The target is a translation initiation factor from an unclassified Chamaesiphon.

Target sequence: MYKDKSFHTLKQMNKIAYREFGDEEPDTDETAELPPNQHKLKIEASRKGKGGKTVTIISGFQVSPETLSSLTKALKNQCGSGGAMKDNTIEIQGDHRQKLLEIVTKLGYKAKLSGG

Starting minibinder: SPRIMRMLRILREFLEAIRAVVRDAEAGARGPETMRLIRDNLELARRGVEKIARRIAREHDFGALGELDRLDRRLEDLRRRFAAVQ

Here is the predicted structure of the unmutated complex.
């Protein structure tokens, strides 16, 4: 009926969204872990998987074992694939290079595809 | 995390409100104030995605990545639709 209803609703939501998202949060890093944006991750595909199948390998993490484990679980879920962690690397079964690049970059890590 | 879940709920509701105005613009309601409102709020939503992602990383609440990714894809779709009506 009233075509400006959507306009009014968005203006109301803008106030809420601006309060929540409008201010930049201070970058306060008091952890022992290297901040994500100071990482230089490499993402590559390899045929070293079981039976010569492709795995995607992310290397270059400088995080606690707890953080790496939590991240590995999340990445396996996002890719719908099996995977494991070892020695500050994460392996995900299958070729998920582009998807994994997108995810870790969104989280603030610097990363690039290797061999591409 | 209760804070990240609240941020995600706000982002979801915000994107729904933006979507409604984008639909109006697609139907012809393209006045300068409407177009500016869409543009500014799409940018605020983009900042919201970035802020939520940084908080997920800081709190190690990586279980929230799935919902954030779904909302980010909705934002990308709205940005494409808005570009098409400009």
């Amino acid at each position: 009926m009233y075509k400006d209803k959507s306009f009014h609703t968005l203006k109301q939501m803008n106030k809420i969204a601006y309060r929540e998202f409008g201010d930049e949060e201070p970058d306060t890093d008091e952890t022992a872990e290297l901040p994500p944006n100071q990482h230089k991750l490499k993402i590559e595909a390899s045929r070293k998987g079981k039976g010569g199948k492709t795995v995607t390998i992310i290397s270059g993490f400088q995080v606690s074992p707890e953080t790496l484990s939590s991240l590995t679980k999340a990445l396996k879920n996002q890719c719908g694939s099996g995977g494991a962690m070892k020695d500050n690397t994460i392996e995900i079964q299958g070729d998920h290079r582009q998807k994994l690049l997108e995810i870790v970059t969104k989280l603030g890590y610097k990363a690039k595809l290797s061999g591409g | 995390s209760p804070r990240i879940m609240r941020m995600l709920r706000i982002l979801r509701e915000f994107l729904e409100a933006i979507r409604a105005v984008v639909r109006d613009a697609e139907a012809g309601a393209r006045g300068p104030e409407t177009m500016r409102l869409i543009r500014d709020n799409l940018e605020l939503a983009r900042r919201g995605v970035e802020k939520i992602a940084r908080r997920i990383a800081r709190e190690h609440d990586f279980g929230a990545l799935g919902e954030l990714d779904r909302l980010d894809r909705r934002l990308e779709d709205l940005r494409r639709r808005f570009a098409a009506v400009q």

All structures and outcomes described here are predictions from a structural model, plausible but never checked by measurement.

## Mutant 1: A20D

A20, on the binder's first helix, only grazed target S6. The A20D variant's predicted binding paralleled that of the starting design, which remained the incumbent. The aspartate also just brushed the serine, so this position probably lay too near the rim for a charge to matter.

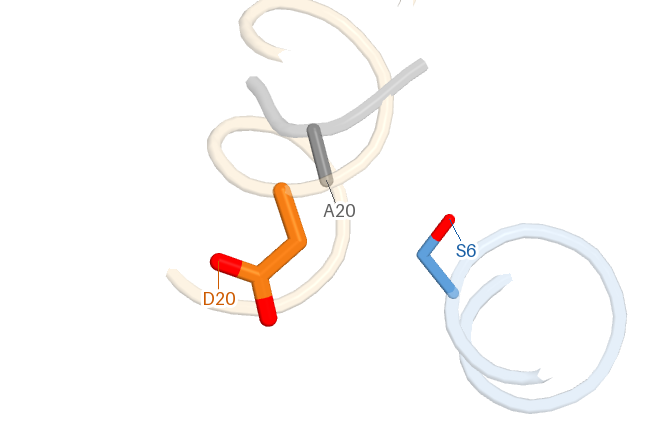
A20D beside target S6, with the old side chain gray, the new one orange and target residues blue. These views use one predicted model apiece and draw its polar contacts as dashes; the text goes by what most predictions agree on, which may be fewer bonds.

## Mutant 2: M7R

M7 in helix 1 lay against target E20 and F21. No effect on affinity was expected from M7R. The arginine kept the contact with the ring and formed a salt bridge to target E20, while binder R3 lost its own. One ion pair had apparently replaced another.

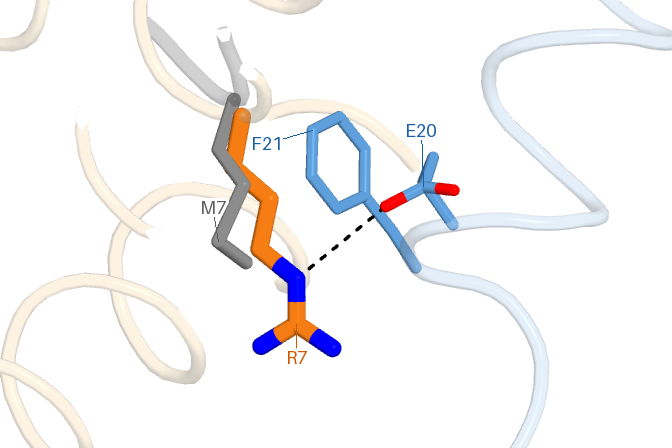
M7R with target E20 and F21.

## Mutant 3: H60G

H60, in the loop after helix 2, hydrogen-bonded to target E33 and T67 and rested on the threonine. The prediction placed H60G level with the incumbent. Glycine gave up those bonds and merely skimmed target S70, suggesting that they contributed little net stability in this background.

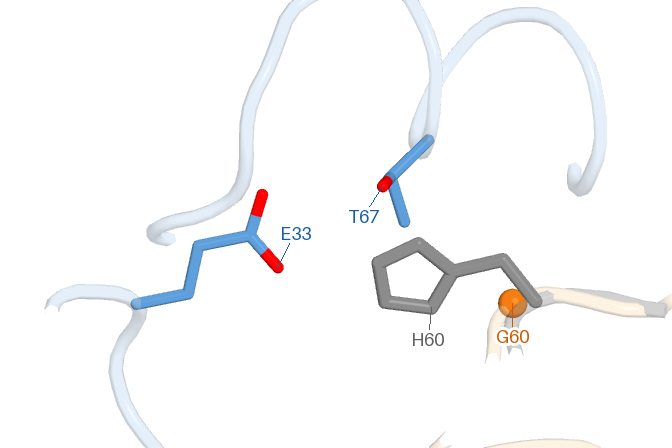
H60G with target E33 and T67.

## Mutant 4: L44Y

L44 in helix 2 sat on target A17, Y18 and F21. With L44Y in place, the target was modelled as engaged about as well as by the incumbent. The tyrosine kept only target Y18, but binder K51 settled against target F21, perhaps offsetting the loss.

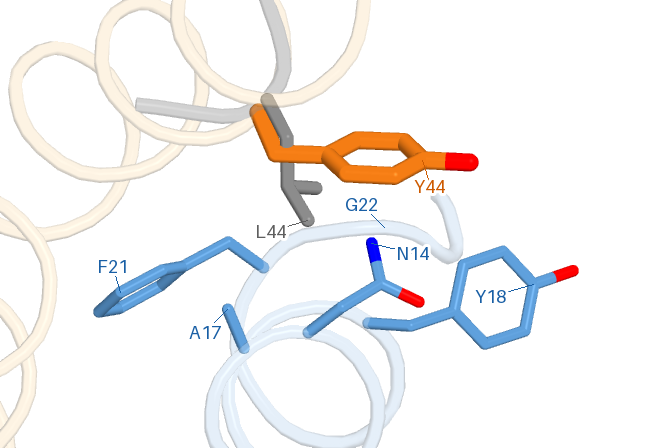
L44Y with target N14, A17, Y18, F21 and G22.

## Mutant 5: E33G and L44I

In helix 2, binder E33 touched target F7 and paired with target K11, while L44 covered target A17, Y18 and F21. The double mutant was expected to bind as well as the incumbent. Glycine made no stable contact, and isoleucine retained target A17 and Y18. The salt bridge seemed dispensable, although new packing elsewhere, on target T9 and K106, may have compensated.

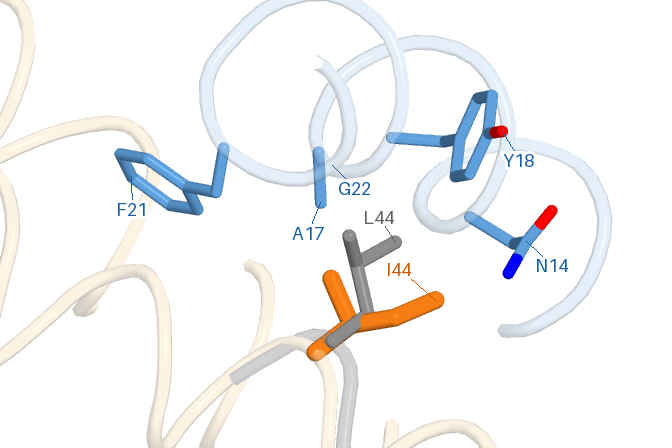
L44I with target N14, A17, Y18, F21 and G22.

## Mutant 6: I10K and E13N

In helix 1, I10 nestled against target I16, E20 and F21, and E13 lay on target M13. This variant's computed binding matched the incumbent's. The lysine kept only target E20, now with a salt bridge, and the asparagine scarcely reached the methionine. The charge pair plausibly made up for lost nonpolar contact.

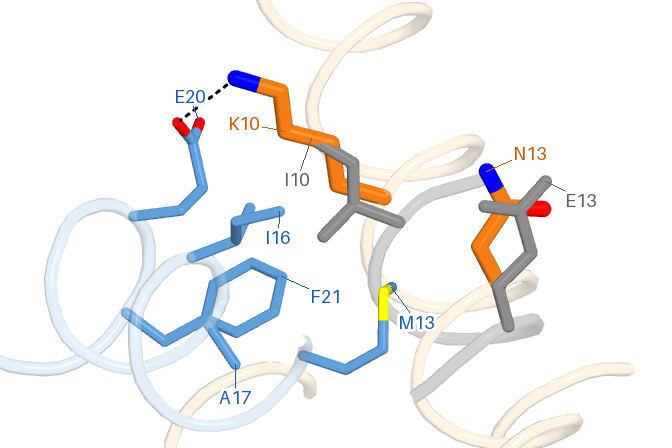
I10K and E13N with target M13, I16, A17, E20 and F21.

## Mutant 7: I10Y and L65G

These mutations replaced I10, on target I16, E20 and F21, and L65 in helix 3, which touched target L107. The predicted effect on affinity was severely detrimental. No reliable pose emerged, so there were no contacts to explain it. Tyrosine may have crowded the interface, or glycine may have removed packing and destabilized helix 3, but neither was tested alone.

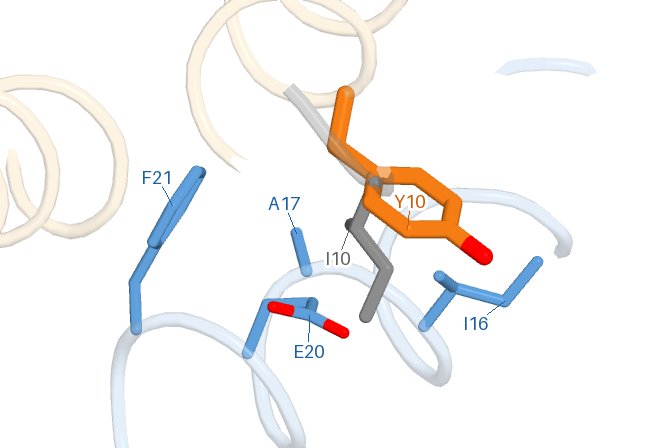
I10Y with target I16, A17, E20 and F21.

## Mutant 8: L37E and N41L

In helix 2, L37 contacted target F7, L10 and K11, while N41 touched target L10 and hydrogen-bonded to target N14. The calculation put the pair level with the incumbent. Glutamate found no lasting partner, leucine kept both of the asparagine's neighbours without the hydrogen bond, and helix 1 lost some packing. The contacts did not explain why so much loss was tolerated.

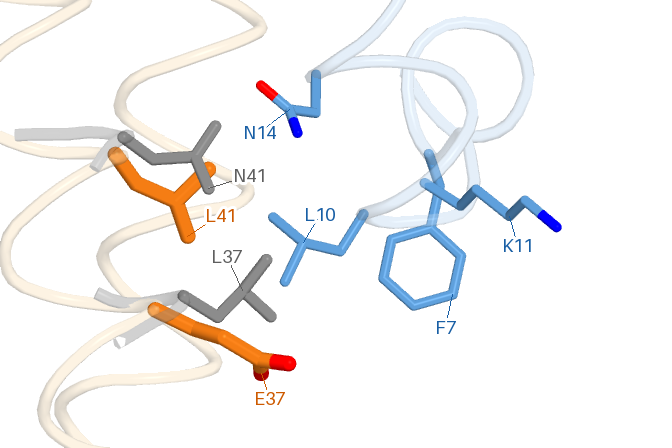
L37E and N41L with target F7, L10, K11 and N14.

## Mutant 9: R73M

R73 in helix 3 had no persistent contact with the target. With R73M in place, predicted engagement was as good as the incumbent's. Methionine made no lasting contact either, as befits a peripheral position, and a new salt bridge from binder E33 to target K3 brought no evident benefit.

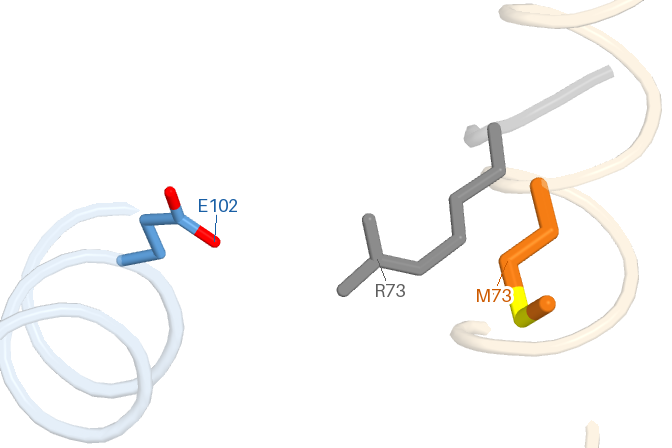
R73M with target E102.

## Mutant 10: V21A and E33Q

V21 in helix 1 rested on target S6 and L10, and binder E33 met target F7 and K11. The variant was expected to hold the target about as tightly as the incumbent. Both new residues made only glancing contacts and the salt bridge to target K11 vanished, while binder T34 closed onto target F7. Neither original side chain appeared essential.

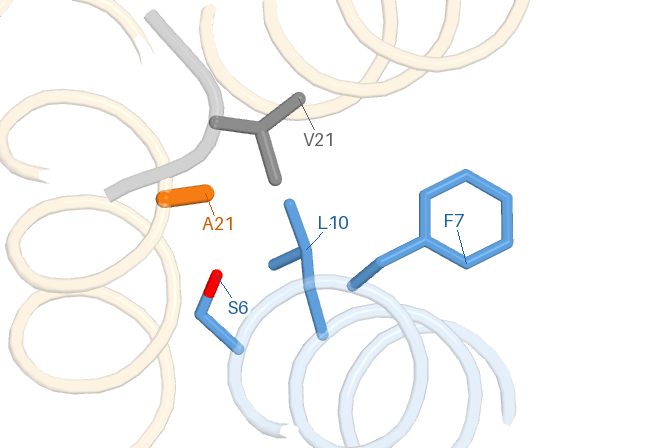
V21A with target S6, F7 and L10.

## Mutant 11: T34D and G48V

In helix 2, T34 just reached target F7, and G48 just reached target F21. This variant's predicted binding outperformed the incumbent's, and both mutations were carried forward. Each new side chain packed against its phenylalanine, and binder V21 also gained target F7, although helix 1 shed some other contacts. Valine probably filled a gap beside the ring and stiffened the helix, but the credit could not be divided between the two mutations.

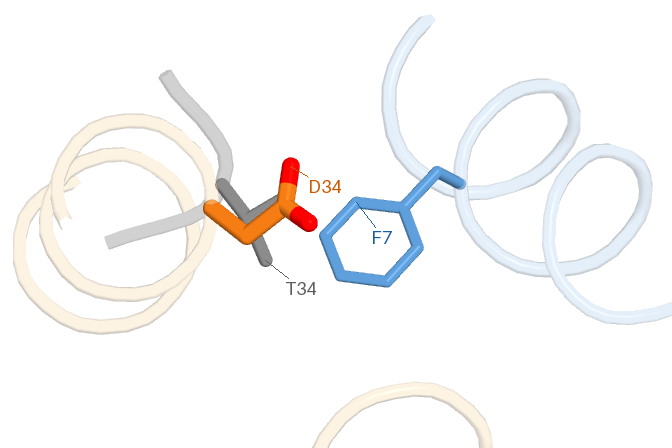
T34D with target F7.

## Mutant 12: R55N and H60Y

In the new incumbent, R55 of helix 2 only brushed target E25, and loop residue H60 hydrogen-bonded to target E33 and T67. The computed effect on affinity was detrimental, and the pair was dropped. Asparagine lost touch with the target. Tyrosine hydrogen-bonded to target T31 and E33 and still lay on target T67, though without bonding to it. Removing a positive charge near an acidic target loop may have cost something, as may the bulkier ring.

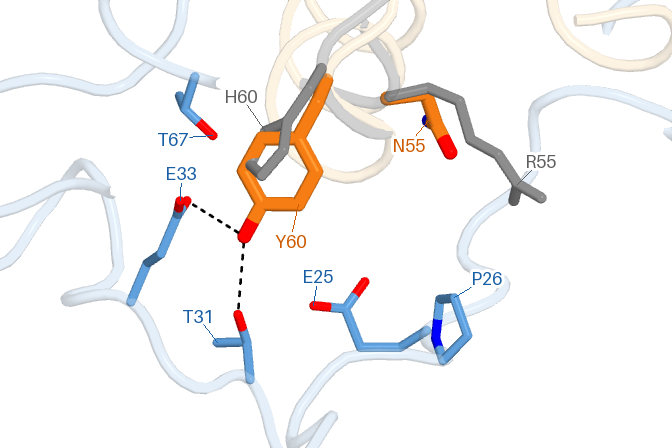
R55N and H60Y with target E25, P26, T31, E33 and T67.

## Mutant 13: A57G

A57, near the end of helix 2, pressed on target L107. The prediction placed A57G above the incumbent, and it was kept. Glycine only skimmed target P36 and L107, while binder H60 gained packing on target E33 and binder R73 was no longer close to the like-charged target K99. Losing the methyl group may have let the helix end and its loop seat more comfortably.

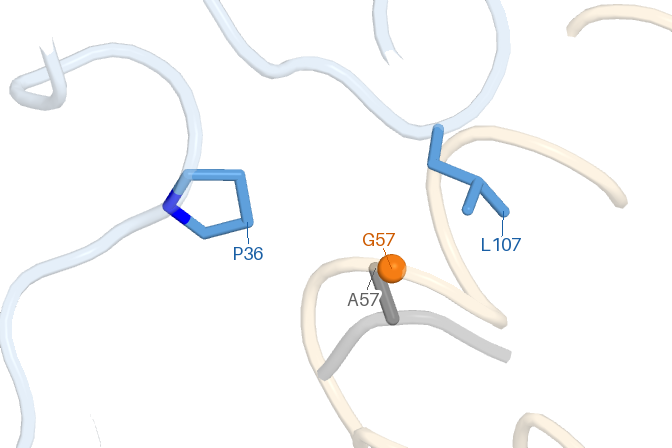
A57G with target P36 and L107.

## Mutant 14: F14L and N41S

F14 in helix 1 spanned target L10, M13 and A17, and N41 in helix 2 met target L10 and N14. With both mutations in place, the target was modelled as better engaged, and this mutant became the incumbent. Leucine touched only target M13, while serine preserved the contact with target L10 and the hydrogen bond to target N14. Binder L44 gained packing on target N14 and A17, suggesting that the two smaller residues together allowed a closer fit.

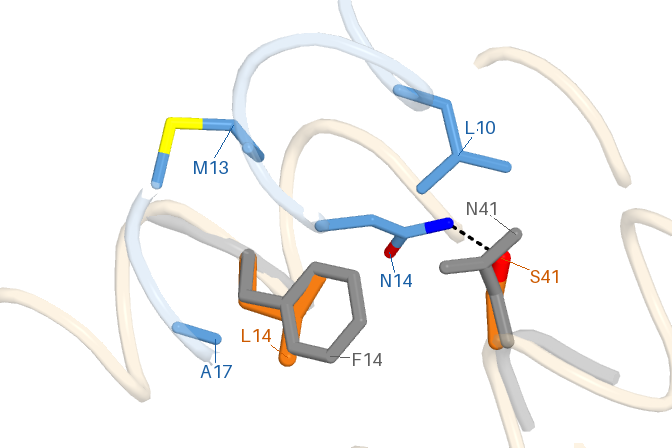
F14L and N41S with target L10, M13, N14 and A17.

## Mutant 15: G57R and H60G

G57 lightly touched target P36 and L107, and H60 lay on target E33 and T67, hydrogen-bonding to the latter. The variant was expected to bind far less tightly than the incumbent. Arginine lodged against target P36 and Y109, the new glycine made no stable contact, and binder I56 lost target L107. Since H60G alone had been neutral, bulk at position 57 was the likelier cause, though that earlier test used a different background.

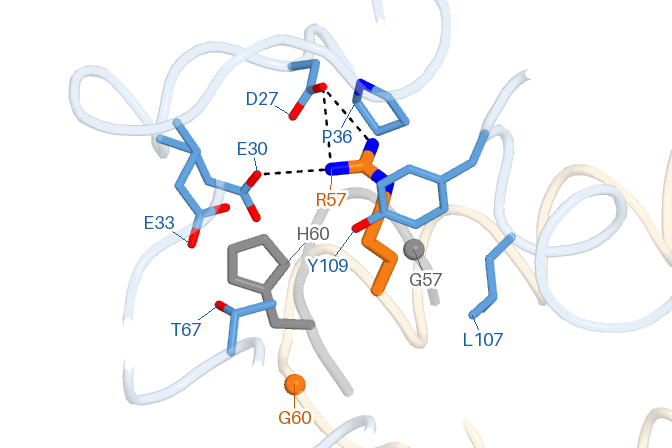
G57R and H60G with target residues including E33, P36, T67, L107 and Y109.

## Mutant 16: R6K and A53D

R6 in helix 1 formed a salt bridge with target E20, and A53 in helix 2 sat against target K106. This variant's predicted binding fell far short of the incumbent's. Lysine kept the bridge, but aspartate found no steady partner and the binder shifted, losing the I56 contact with target L107 and the H60 hydrogen bond. The lysine swap was conservative, so I suspect that a larger, charged group fitted poorly at position 53, even beside a target lysine.

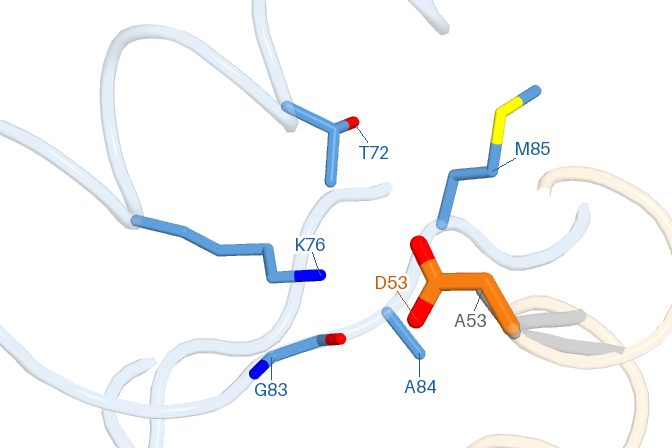
A53D, with the old binder laid onto the new pose, and target T72, K76, G83, A84 and M85.

## Mutant 17: E13D

E13 in helix 1 leaned on target M13. No change in affinity was expected from E13D, and the incumbent stayed. The shorter aspartate still reached the methionine, so side-chain length seemed unimportant here, consistent with the earlier tolerance of asparagine.

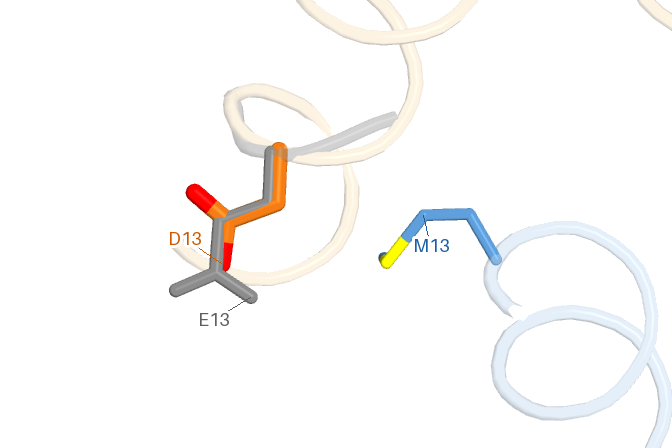
E13D with target M13.

## Mutant 18: I18L and A53V

I18 in helix 1 grazed target L10, and A53 rested on target K106. The calculation placed the pair far below the incumbent. Leucine packed against target L10 and valine against target K106 and L107, but binder D72 lost its salt bridge to that lysine and binder A17 lost target M13. As with aspartate, position 53 may have lacked room for more than alanine, although neither mutation there was tested alone.

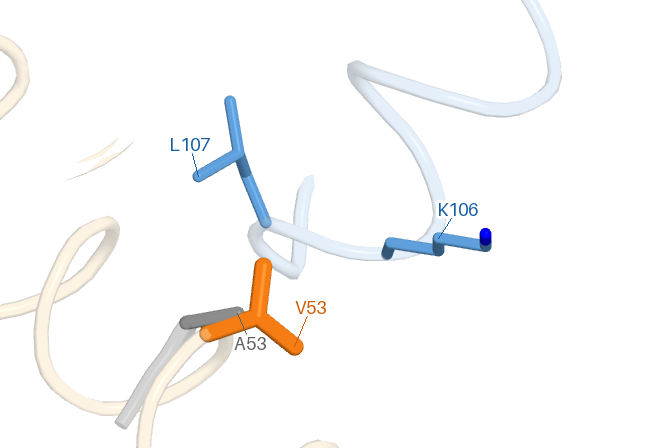
A53V with target K106 and L107.

## The resulting design

The best design was mutant 14, which carried F14L, T34D, N41S, G48V and A57G and was predicted to bind far better than the start.

Final sequence: SPRIMRMLRILRELLEAIRAVVRDAEAGARGPEDMRLIRDSLELARRVVEKIARRIGREHDFGALGELDRLDRRLEDLRRRFAAVQ

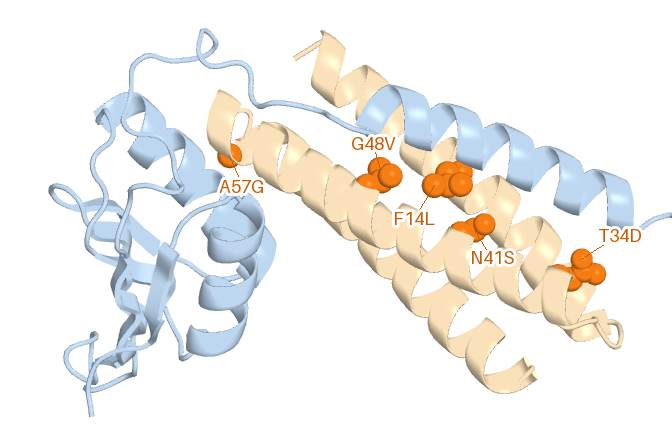
The whole final complex, with the target pale blue, the binder pale orange and side chains that differ from the start as orange spheres.

The predictions favored a mostly nonpolar face along the target helix running from F7 to F21. Binder A17, V21, L37 and I38 covered the end bearing target F7 and L10, L44 lay over the middle, and M7, I10, V48 and I52 surrounded target F21. Valine at 48 was favored together with aspartate at 34, and leucine at 14 together with a small hydrogen-bonding serine at 41.

At a second patch, hydrophobic binder I56, F62 and L65 gathered on target L107, and binder D72 paired with target K106. Here the predictions favored small residues at the end of helix 2, alanine at 53 and glycine at 57. Individual polar contacts at the rim were often expendable. The changes to avoid, each seen only in double mutants, were larger side chains at 53 or 57, I10Y with L65G and, less severely, R55N with H60Y.